# A helical minibinder against Theileria Mediator subunit 22

The target is subunit 22 of Mediator, the complex that helps regulate transcription by RNA polymerase II, here from Theileria. The site is a mostly helical surface, including a hydrophobic stretch around Ile22, Tyr25, Phe58 and Leu65.

Target sequence: MDFEEERVGIHRAINTHAKRIITSYYSVLESCQIDPQKDSLLCSQVENFQIKLHVDSFLHSCRSLYAIASDLSINSLLHSPEAEIEERKKREAEVAKNIHHLRNESKLMDDVISSISNS

The binder has 68 residues and three helices.

Starting binder: MSYLEVNIEAHEEMIEALEELREANPEIKEQISELISIAKSGLKYLKNPDDPSLYREAIRLIKEFLNQ

Predicted starting complex, target first:
Amino acid sequence: MDFEEERVGIHRAINTHAKRIITSYYSVLESCQIDPQKDSLLCSQVENFQIKLHVDSFLHSCRSLYAIASDLSINSLLHSPEAEIEERKKREAEVAKNIHHLRNESKLMDDVISSISNS
Amino acid sequence: MSYLEVNIEAHEEMIEALEELREANPEIKEQISELISIAKSGLKYLKNPDDPSLYREAIRLIKEFLNQ
């Protein structure tokens, strides 16, 4: 396995996880909007439980991101840069291609966000 | 505890977790700082819930992050 290919895969996973975290946070923020029905004691208790579940999911995603970021640091320490210069030019082209693919996935999430915004 | 107070506490907990994550992971510091900024903008809205422009600002930051 190529060292640079592993690093690009780790960065892609980090970006994907960060976007998932923010999408989950949007759900938390939407739950935070003030609503007269949510001020009832019973509704407030149910809504408070739902917020705690969303926060737990958010924190779990942060722990997953931490594990992925730790893999990136270990990858940098374990892989010497001996072949890195020769592979860098190839990886610049591969990174541009991967950025294009990740932008397409982000546009799928944009469609969801846009429908929420335009409602 | 009121609905608003629970949400404020939840945001403070999430921000603290993100700050710890940022300190431990310098390679992704910039990405984590953006997440913290978004969560802090949401917290600002919760502390001033009568100002709908603060909610719209938090939503704008979320959309901006997801469009990168």
């Amino acid at each position: 396995m190529d060292f640079e290919e592993e690093r690009v895969g780790i960065h892609r996973a980090i970006n994907t996880h960060a976007k998932r975290i923010i999408t989950s946070y949007y759900s938390v923020l939407e739950s935070c909007q003030i609503d007269p029905q949510k001020d009832s004691l019973l509704c407030s208790q149910v809504e408070n439980f739902q917020i705690k579940l969303h926060v737990d999911s958010f924190l779990h995603s942060c722990r997953s991101l931490y594990a992925i970021a730790s893999d990136l640091s270990i990858n940098s320490l374990l892989h010497s840069p001996e072949a890195e210069i020769e592979e860098r030019k190839k990886r610049e082209a591969e990174v541009a291609k991967n950025i294009h693919h990740l932008r397409n996935e982000s546009k799928l999430m944009d469609d969801v966000i846009s429908s929420i915004s335009n409602s | 505890m009121s609905y608003l107070e629970v949400n404020i506490e939840a945001h403070e907990e999430m921000i603290e977790a993100l700050e710890e994550l940022r300190e431990a992971n310098p390679e992704i510091k910039e990405q984590i700082s953006e997440l913290i900024s978004i969560a802090k903008s949401g917290l600002k809205y919760l502390k001033n819930p009568d100002d709908p422009s603060l909610y719209r600002e938090a939503i704008r930051l979320i959309k901006e992050f997801l469009n990168q």

All structures and binding effects described here are computed, not measured in a laboratory. Each design mutates the parent sequence, meaning the best binder so far, and is compared with it.

## The hydrophobic face

What happens when Leu21 in the binder's first helix becomes Tyr? Predicted binding is reduced. Leucine rests against the target's Leu65 and Tyr66, whereas the tyrosine version cannot be placed with confidence. A larger, rigid ring may fit this spot poorly, and Leu21 stays.

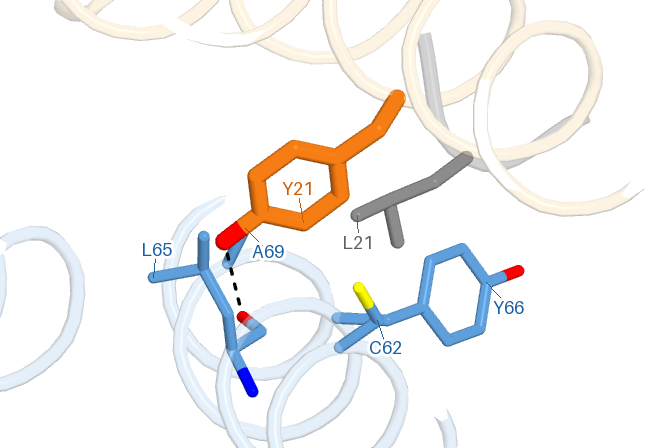
Leu21 to Tyr near the target's Leu65 and Tyr66, with the old side chain gray, the new one orange and target residues blue. Here and below, any dashes link polar atoms that lie close in one sampled model; a bond that most other predictions lack is treated as absent in the text.

How does Phe65 to Leu, in the binder's third helix, fare? It is expected to hurt. The phenylalanine covers the target's Ala18, Lys19 and Ile22, and its replacement leaves the binding arrangement uncertain. Leucine is hydrophobic too, but perhaps too small to span that surface.

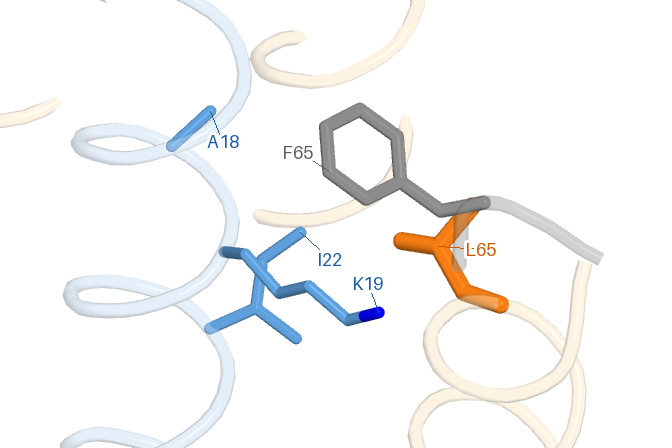
Phe65 to Leu beside the target's Ala18, Lys19 and Ile22.

What about Ala39 to Glu in helix 2, together with Tyr55 to Gln in helix 3? This design is predicted to bind more weakly. Ala39 only grazes the target's Tyr25, while Tyr55 lies against its Leu29 and Gln33. No reliable complex emerges, and either a charge near a hydrophobic surface or the missing ring could be responsible.

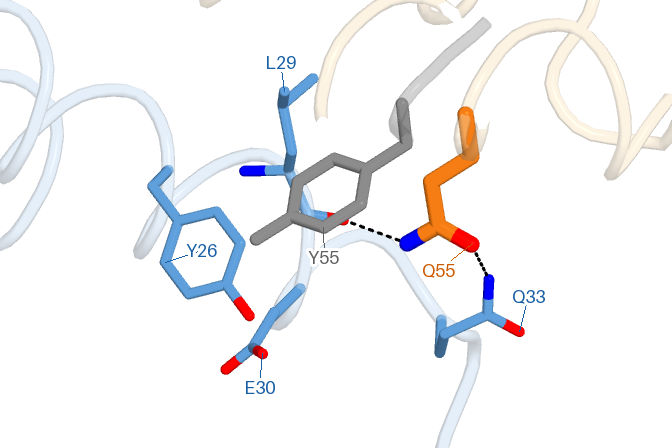
Tyr55 to Gln with the target's Tyr26, Leu29, Glu30 and Gln33.

## The start of helix 1 and the loop beyond it

What follows from changing the binder's Tyr3 to Lys? Predicted binding is improved. Tyrosine hydrogen-bonds to the backbone of the target's Ser31 and touches Cys32, Glu47 and Ile51. Lysine gives up Ile51 but keeps that bond and forms a salt bridge with Glu47, a plausible source of the gain. Near the binder's other end, Leu66 and Asn67 also pick up hydrogen bonds. This design becomes the parent sequence.

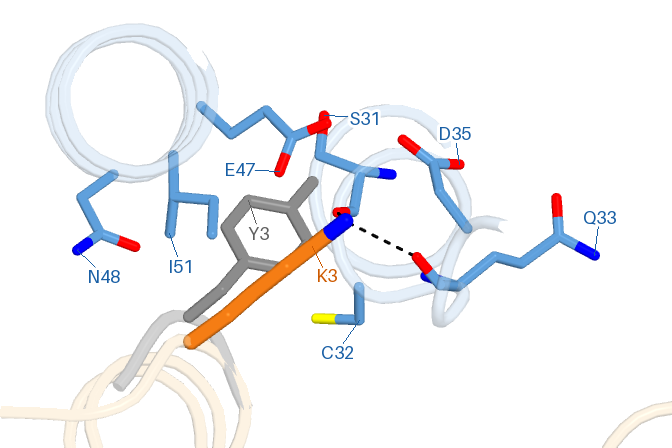
Tyr3 to Lys among the target's Ser31, Cys32, Glu47 and Ile51.

How does the binder respond to Glu27 to Thr, in its first loop, with Tyr55 to Asn? Predicted binding is greatly reduced. Glu27 merely brushes the target around Ser73, but Tyr55 leans on Leu29 and hydrogen-bonds to Gln33. With no dependable structure for the mutant, the lost ring is the likelier cause, though not an isolated one.

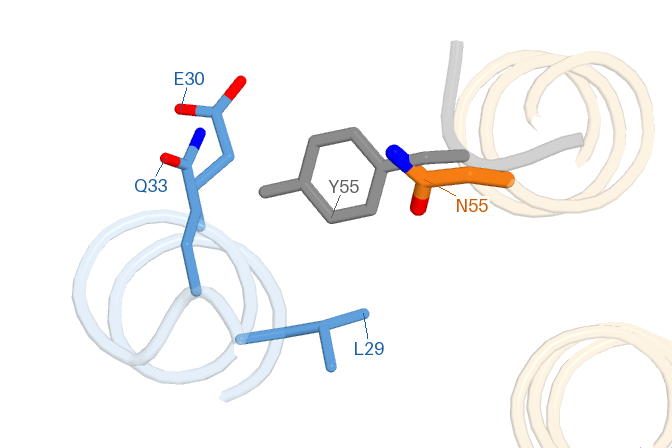
Tyr55 to Asn near the target's Leu29, Glu30 and Gln33.

And Asn25 to Gln in the same loop, paired with Ile62 to Ser in helix 3? The pair is expected to help. Asn25 touches only the target's Ala69, whereas the longer glutamine also lies against Tyr66 and hydrogen-bonds to its backbone and to Ser70. Serine keeps isoleucine's contact with the target's Tyr26 but loses Ile22 and Tyr25. The new hydrogen bonds offer the easier explanation, although this design cannot separate the mutations. Both are carried forward.

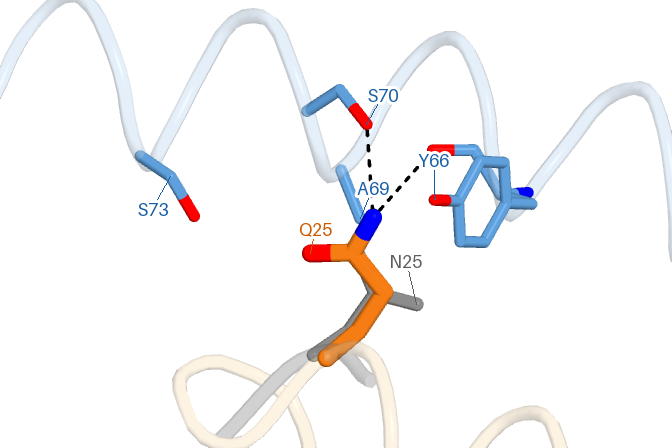
Asn25 to Gln beside the target's Tyr66, Ala69 and Ser70.

## Helix 1 and position 55

What comes of Leu21 to Met combined with Tyr55 to Ser? The design is predicted to bind much more weakly. In the parent sequence, Leu21 meets the target's Leu65 and Tyr66, and Tyr55 both covers Leu29 and hydrogen-bonds to its backbone. The mutant has no trustworthy placement. Serine is probably too short to stand in for tyrosine, but the more flexible methionine may share the blame.

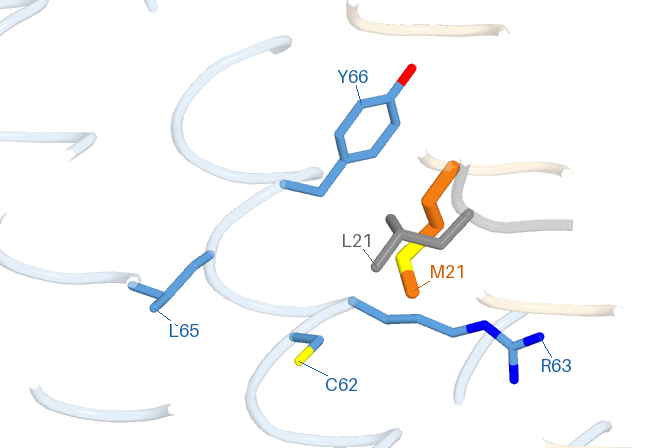
Leu21 to Met near the target's Cys62, Leu65 and Tyr66.

How about Met1 to Gln at the binder's tip, with Tyr55 to Thr? These mutations are expected to hurt badly. Gln1 makes a backbone hydrogen bond to the target's Asn48, which methionine hardly reaches, but Thr55 holds no lasting contact. The binder shifts, and its Gln25 loses the bonds to Tyr66 and Ser70. Tyr55 may therefore help position the whole binder.

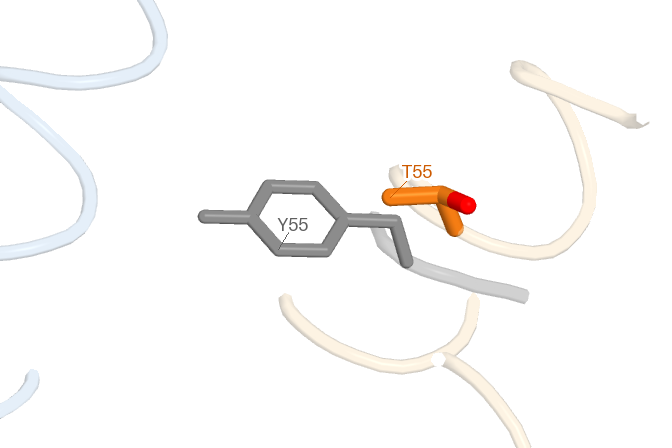
Tyr55 to Thr, with the old binder overlaid on the new pose and no target residue near enough to draw.

What if Lys3 becomes Met and Ala24 becomes Leu, at opposite ends of helix 1? Predicted binding falls sharply. Leu24 touches the target's Tyr66 just as alanine does. Methionine, however, only skims the target, losing lysine's salt bridge to Glu47 and its bonds to the Ser31 and Gln33 backbone. That points to position 3, though the bulkier leucine cannot be cleared.

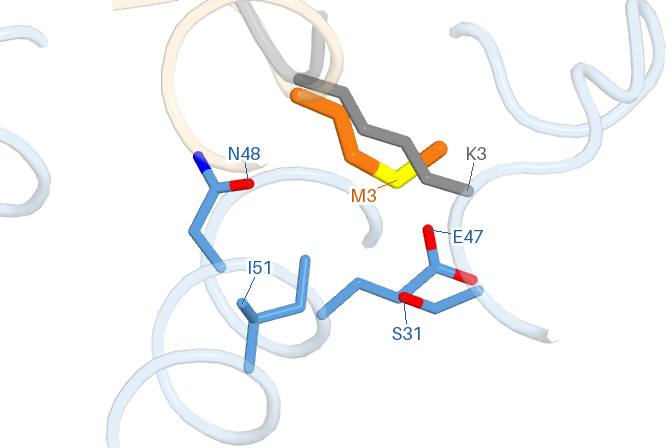
Lys3 to Met near the target's Ser31, Glu47, Asn48 and Ile51, with the old binder overlaid on the new pose.

## The first loop and the helices that follow

What does Gln25 to Val do on its own? It reduces predicted binding. Valine still touches the target's Ala69, but it loses Tyr66 and has no side-chain group to hydrogen-bond with Ser70. The binder's Phe65 also slips away from Ala18 and Lys19. This supports the idea that glutamine's reach and polarity matter here.

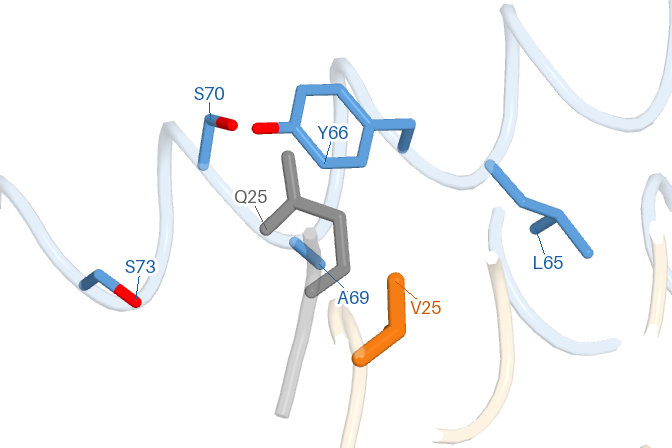
Gln25 to Val with the target's Tyr66, Ala69 and Ser70.

How do Leu46 to Ile in helix 2 and Leu66 to Trp in helix 3 fare together? Much weaker binding is predicted. Ile46 still meets the target's Cys32, and Trp66 keeps Lys19 and Ile22 while adding a backbone hydrogen bond to Lys19. Elsewhere, the binder's Tyr55 loses its bond to Leu29, and Ala58 and Lys63 lose contacts. Helix 3 may be disturbed, but the local contacts do not explain so large a drop.

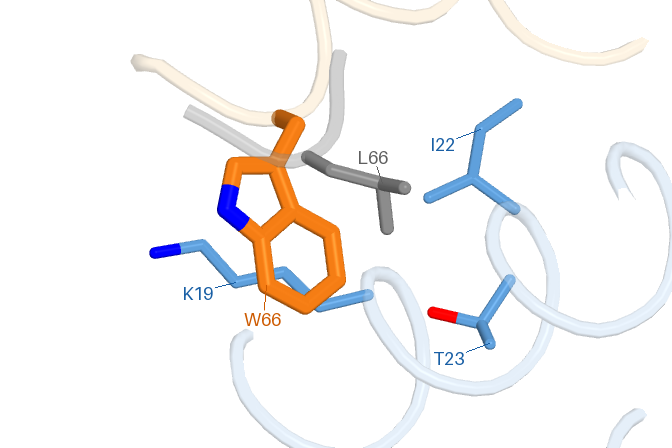
Leu66 to Trp beside the target's Lys19, Ile22 and Thr23.

What is the effect of changing the binder's Ser62 to Val? Predicted binding is essentially unchanged, so serine stays. Valine adds the target's Ile22 and Tyr25 to serine's contact with Tyr26, while the neighboring Lys63 loses Tyr26. Extra hydrophobic contact at this position apparently brings little net benefit.

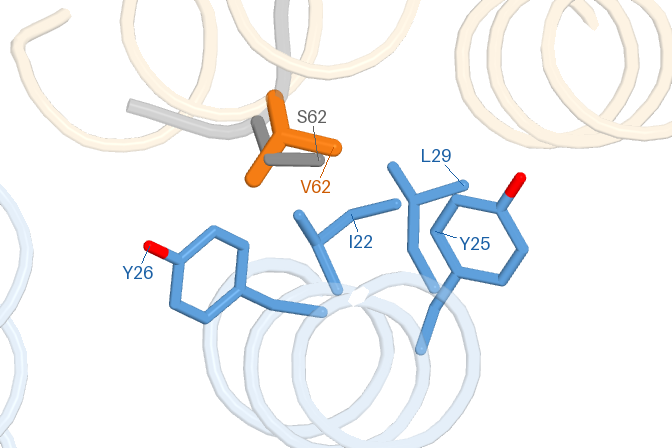
Ser62 to Val among the target's Ile22, Tyr25, Tyr26 and Leu29.

## Helices 1 and 2

What happens with Lys3 to Arg and, in helix 2, Leu35 to Met? The design is predicted to bind more tightly and becomes the parent sequence. Arginine keeps the salt bridge to the target's Glu47 and the bond to Ser31, though not that to Gln33. Methionine meets the same Ala18, Ile21 and Ile22 as leucine. The binder's Tyr45 gains Cys32 while its Ile38 loses Ile22, so the contacts give no clear reason for the improvement.

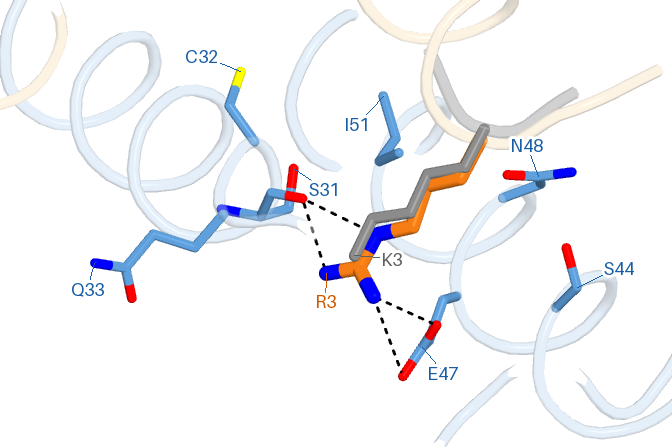
Lys3 to Arg near the target's Ser31, Gln33 and Glu47.

How does the binder take Asn7 to Ala in helix 1, with Gln31 to Ile in helix 2? Predicted binding is about the same, and neither is kept. Ala7 still touches the target's Cys32 but loses the hydrogen bond to Ser31. Ile31 trades a hydrogen bond with Asn15 for contact with Ala18. Those bonds may be dispensable, or the changes may offset each other.

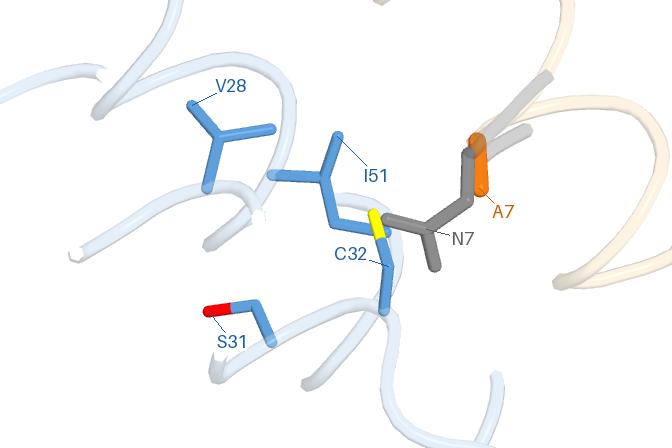
Asn7 to Ala with the target's Val28, Ser31, Cys32 and Ile51.

What about Leu21 to Phe? It is expected to hurt severely. The ring touches the same target residues as leucine, Cys62, Leu65 and Tyr66, while the distant Tyr55 of the binder loses its bond to Leu29. Shared contacts need not mean an equally good fit. Since tyrosine also lowers predicted binding here, the spot seems poorly shaped for an aromatic ring.

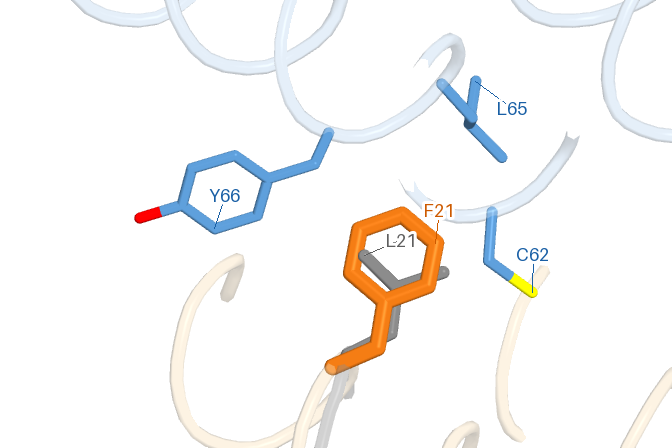
Leu21 to Phe against the target's Cys62, Leu65 and Tyr66.

What results from Arg3 to Lys alongside Ala39 to Val? Predicted binding barely moves, and the parent sequence stands. Lysine preserves the salt bridge to the target's Glu47 and adds a bond to the Gln33 backbone. Valine extends alanine's contact with the target's Tyr25 to Phe58, so a somewhat larger nonpolar group appears to be tolerated.

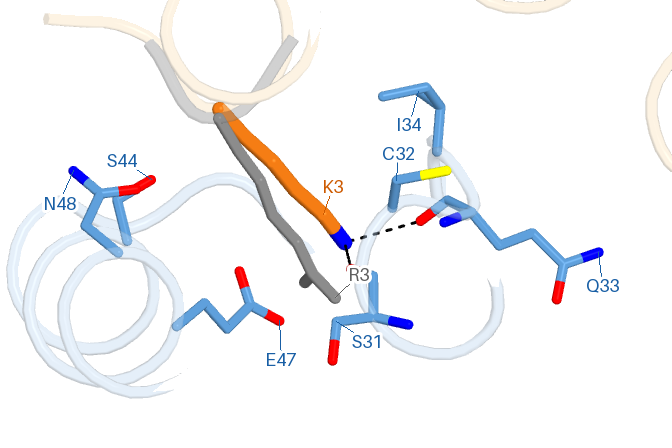
Arg3 to Lys beside the target's Ser31, Cys32, Gln33 and Glu47.

And Arg3 to Lys alone? Predicted binding is effectively unchanged, so arginine remains. Lysine bonds to the backbone of the target's Ser31 and Gln33 and touches Cys32, although this model lacks the Glu47 salt bridge. That particular pairing may matter less than having a long, positive hydrogen-bond donor. With lysine and arginine equivalent here, Met35 is the likelier source of their earlier joint step forward.

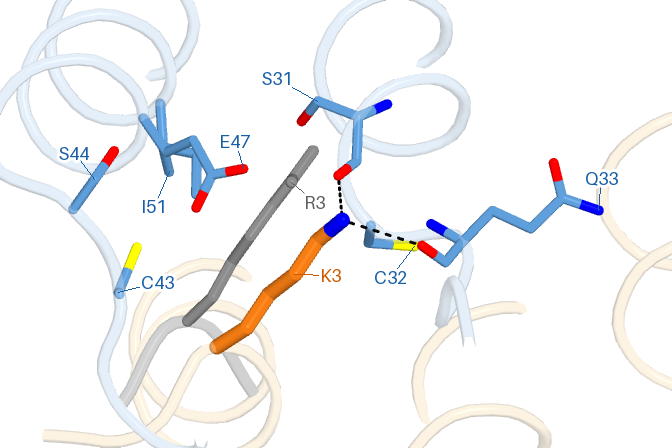
Arg3 to Lys with the target's Ser31, Cys32, Gln33 and Glu47.

## The interface as a whole

The best design carries Tyr3 to Arg, Asn25 to Gln, Leu35 to Met and Ile62 to Ser. It is predicted to bind much more tightly than the starting binder, with a confidently modelled interface.

Best binder: MSRLEVNIEAHEEMIEALEELREAQPEIKEQISEMISIAKSGLKYLKNPDDPSLYREAIRLSKEFLNQ

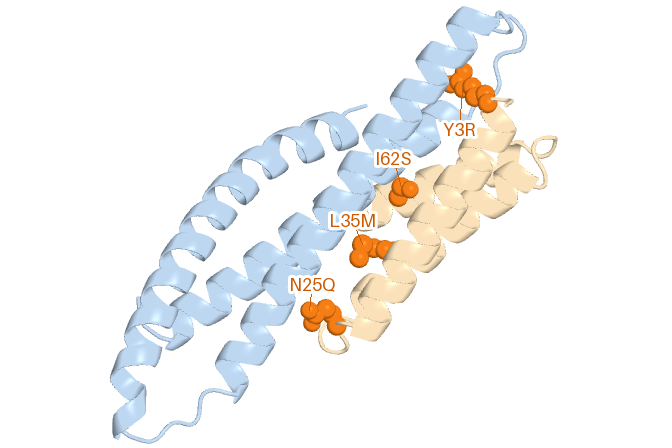
The final complex, with the target pale blue, the binder pale orange and side chains that differ from the start as orange spheres.

The predictions favor a well-fitted hydrophobic face with polar side chains at its ends. On that face, the binder does best with leucine at 21 against the target's Leu65 and Tyr66, phenylalanine at 65 over Ala18 and Ile22, and probably methionine at 35 against Ile21 and Ile22. Its Met14 and His11, never mutated, engage the target's Tyr25. Tyrosine at 55, over the target's Leu29, also looks important: every design replacing it fares worse, although each carries another mutation.

At the ends, the predictions favor lysine or arginine at binder position 3, near the target's Ser31 and Glu47, and glutamine at 25, reaching Ser70 and the Tyr66 backbone. Position 62 accepts serine or valine. They argue against aromatic rings at 21, leucine at 65 and valine at 25, and less directly against smaller polar residues at 55, methionine at 3, and Ile46 combined with Trp66.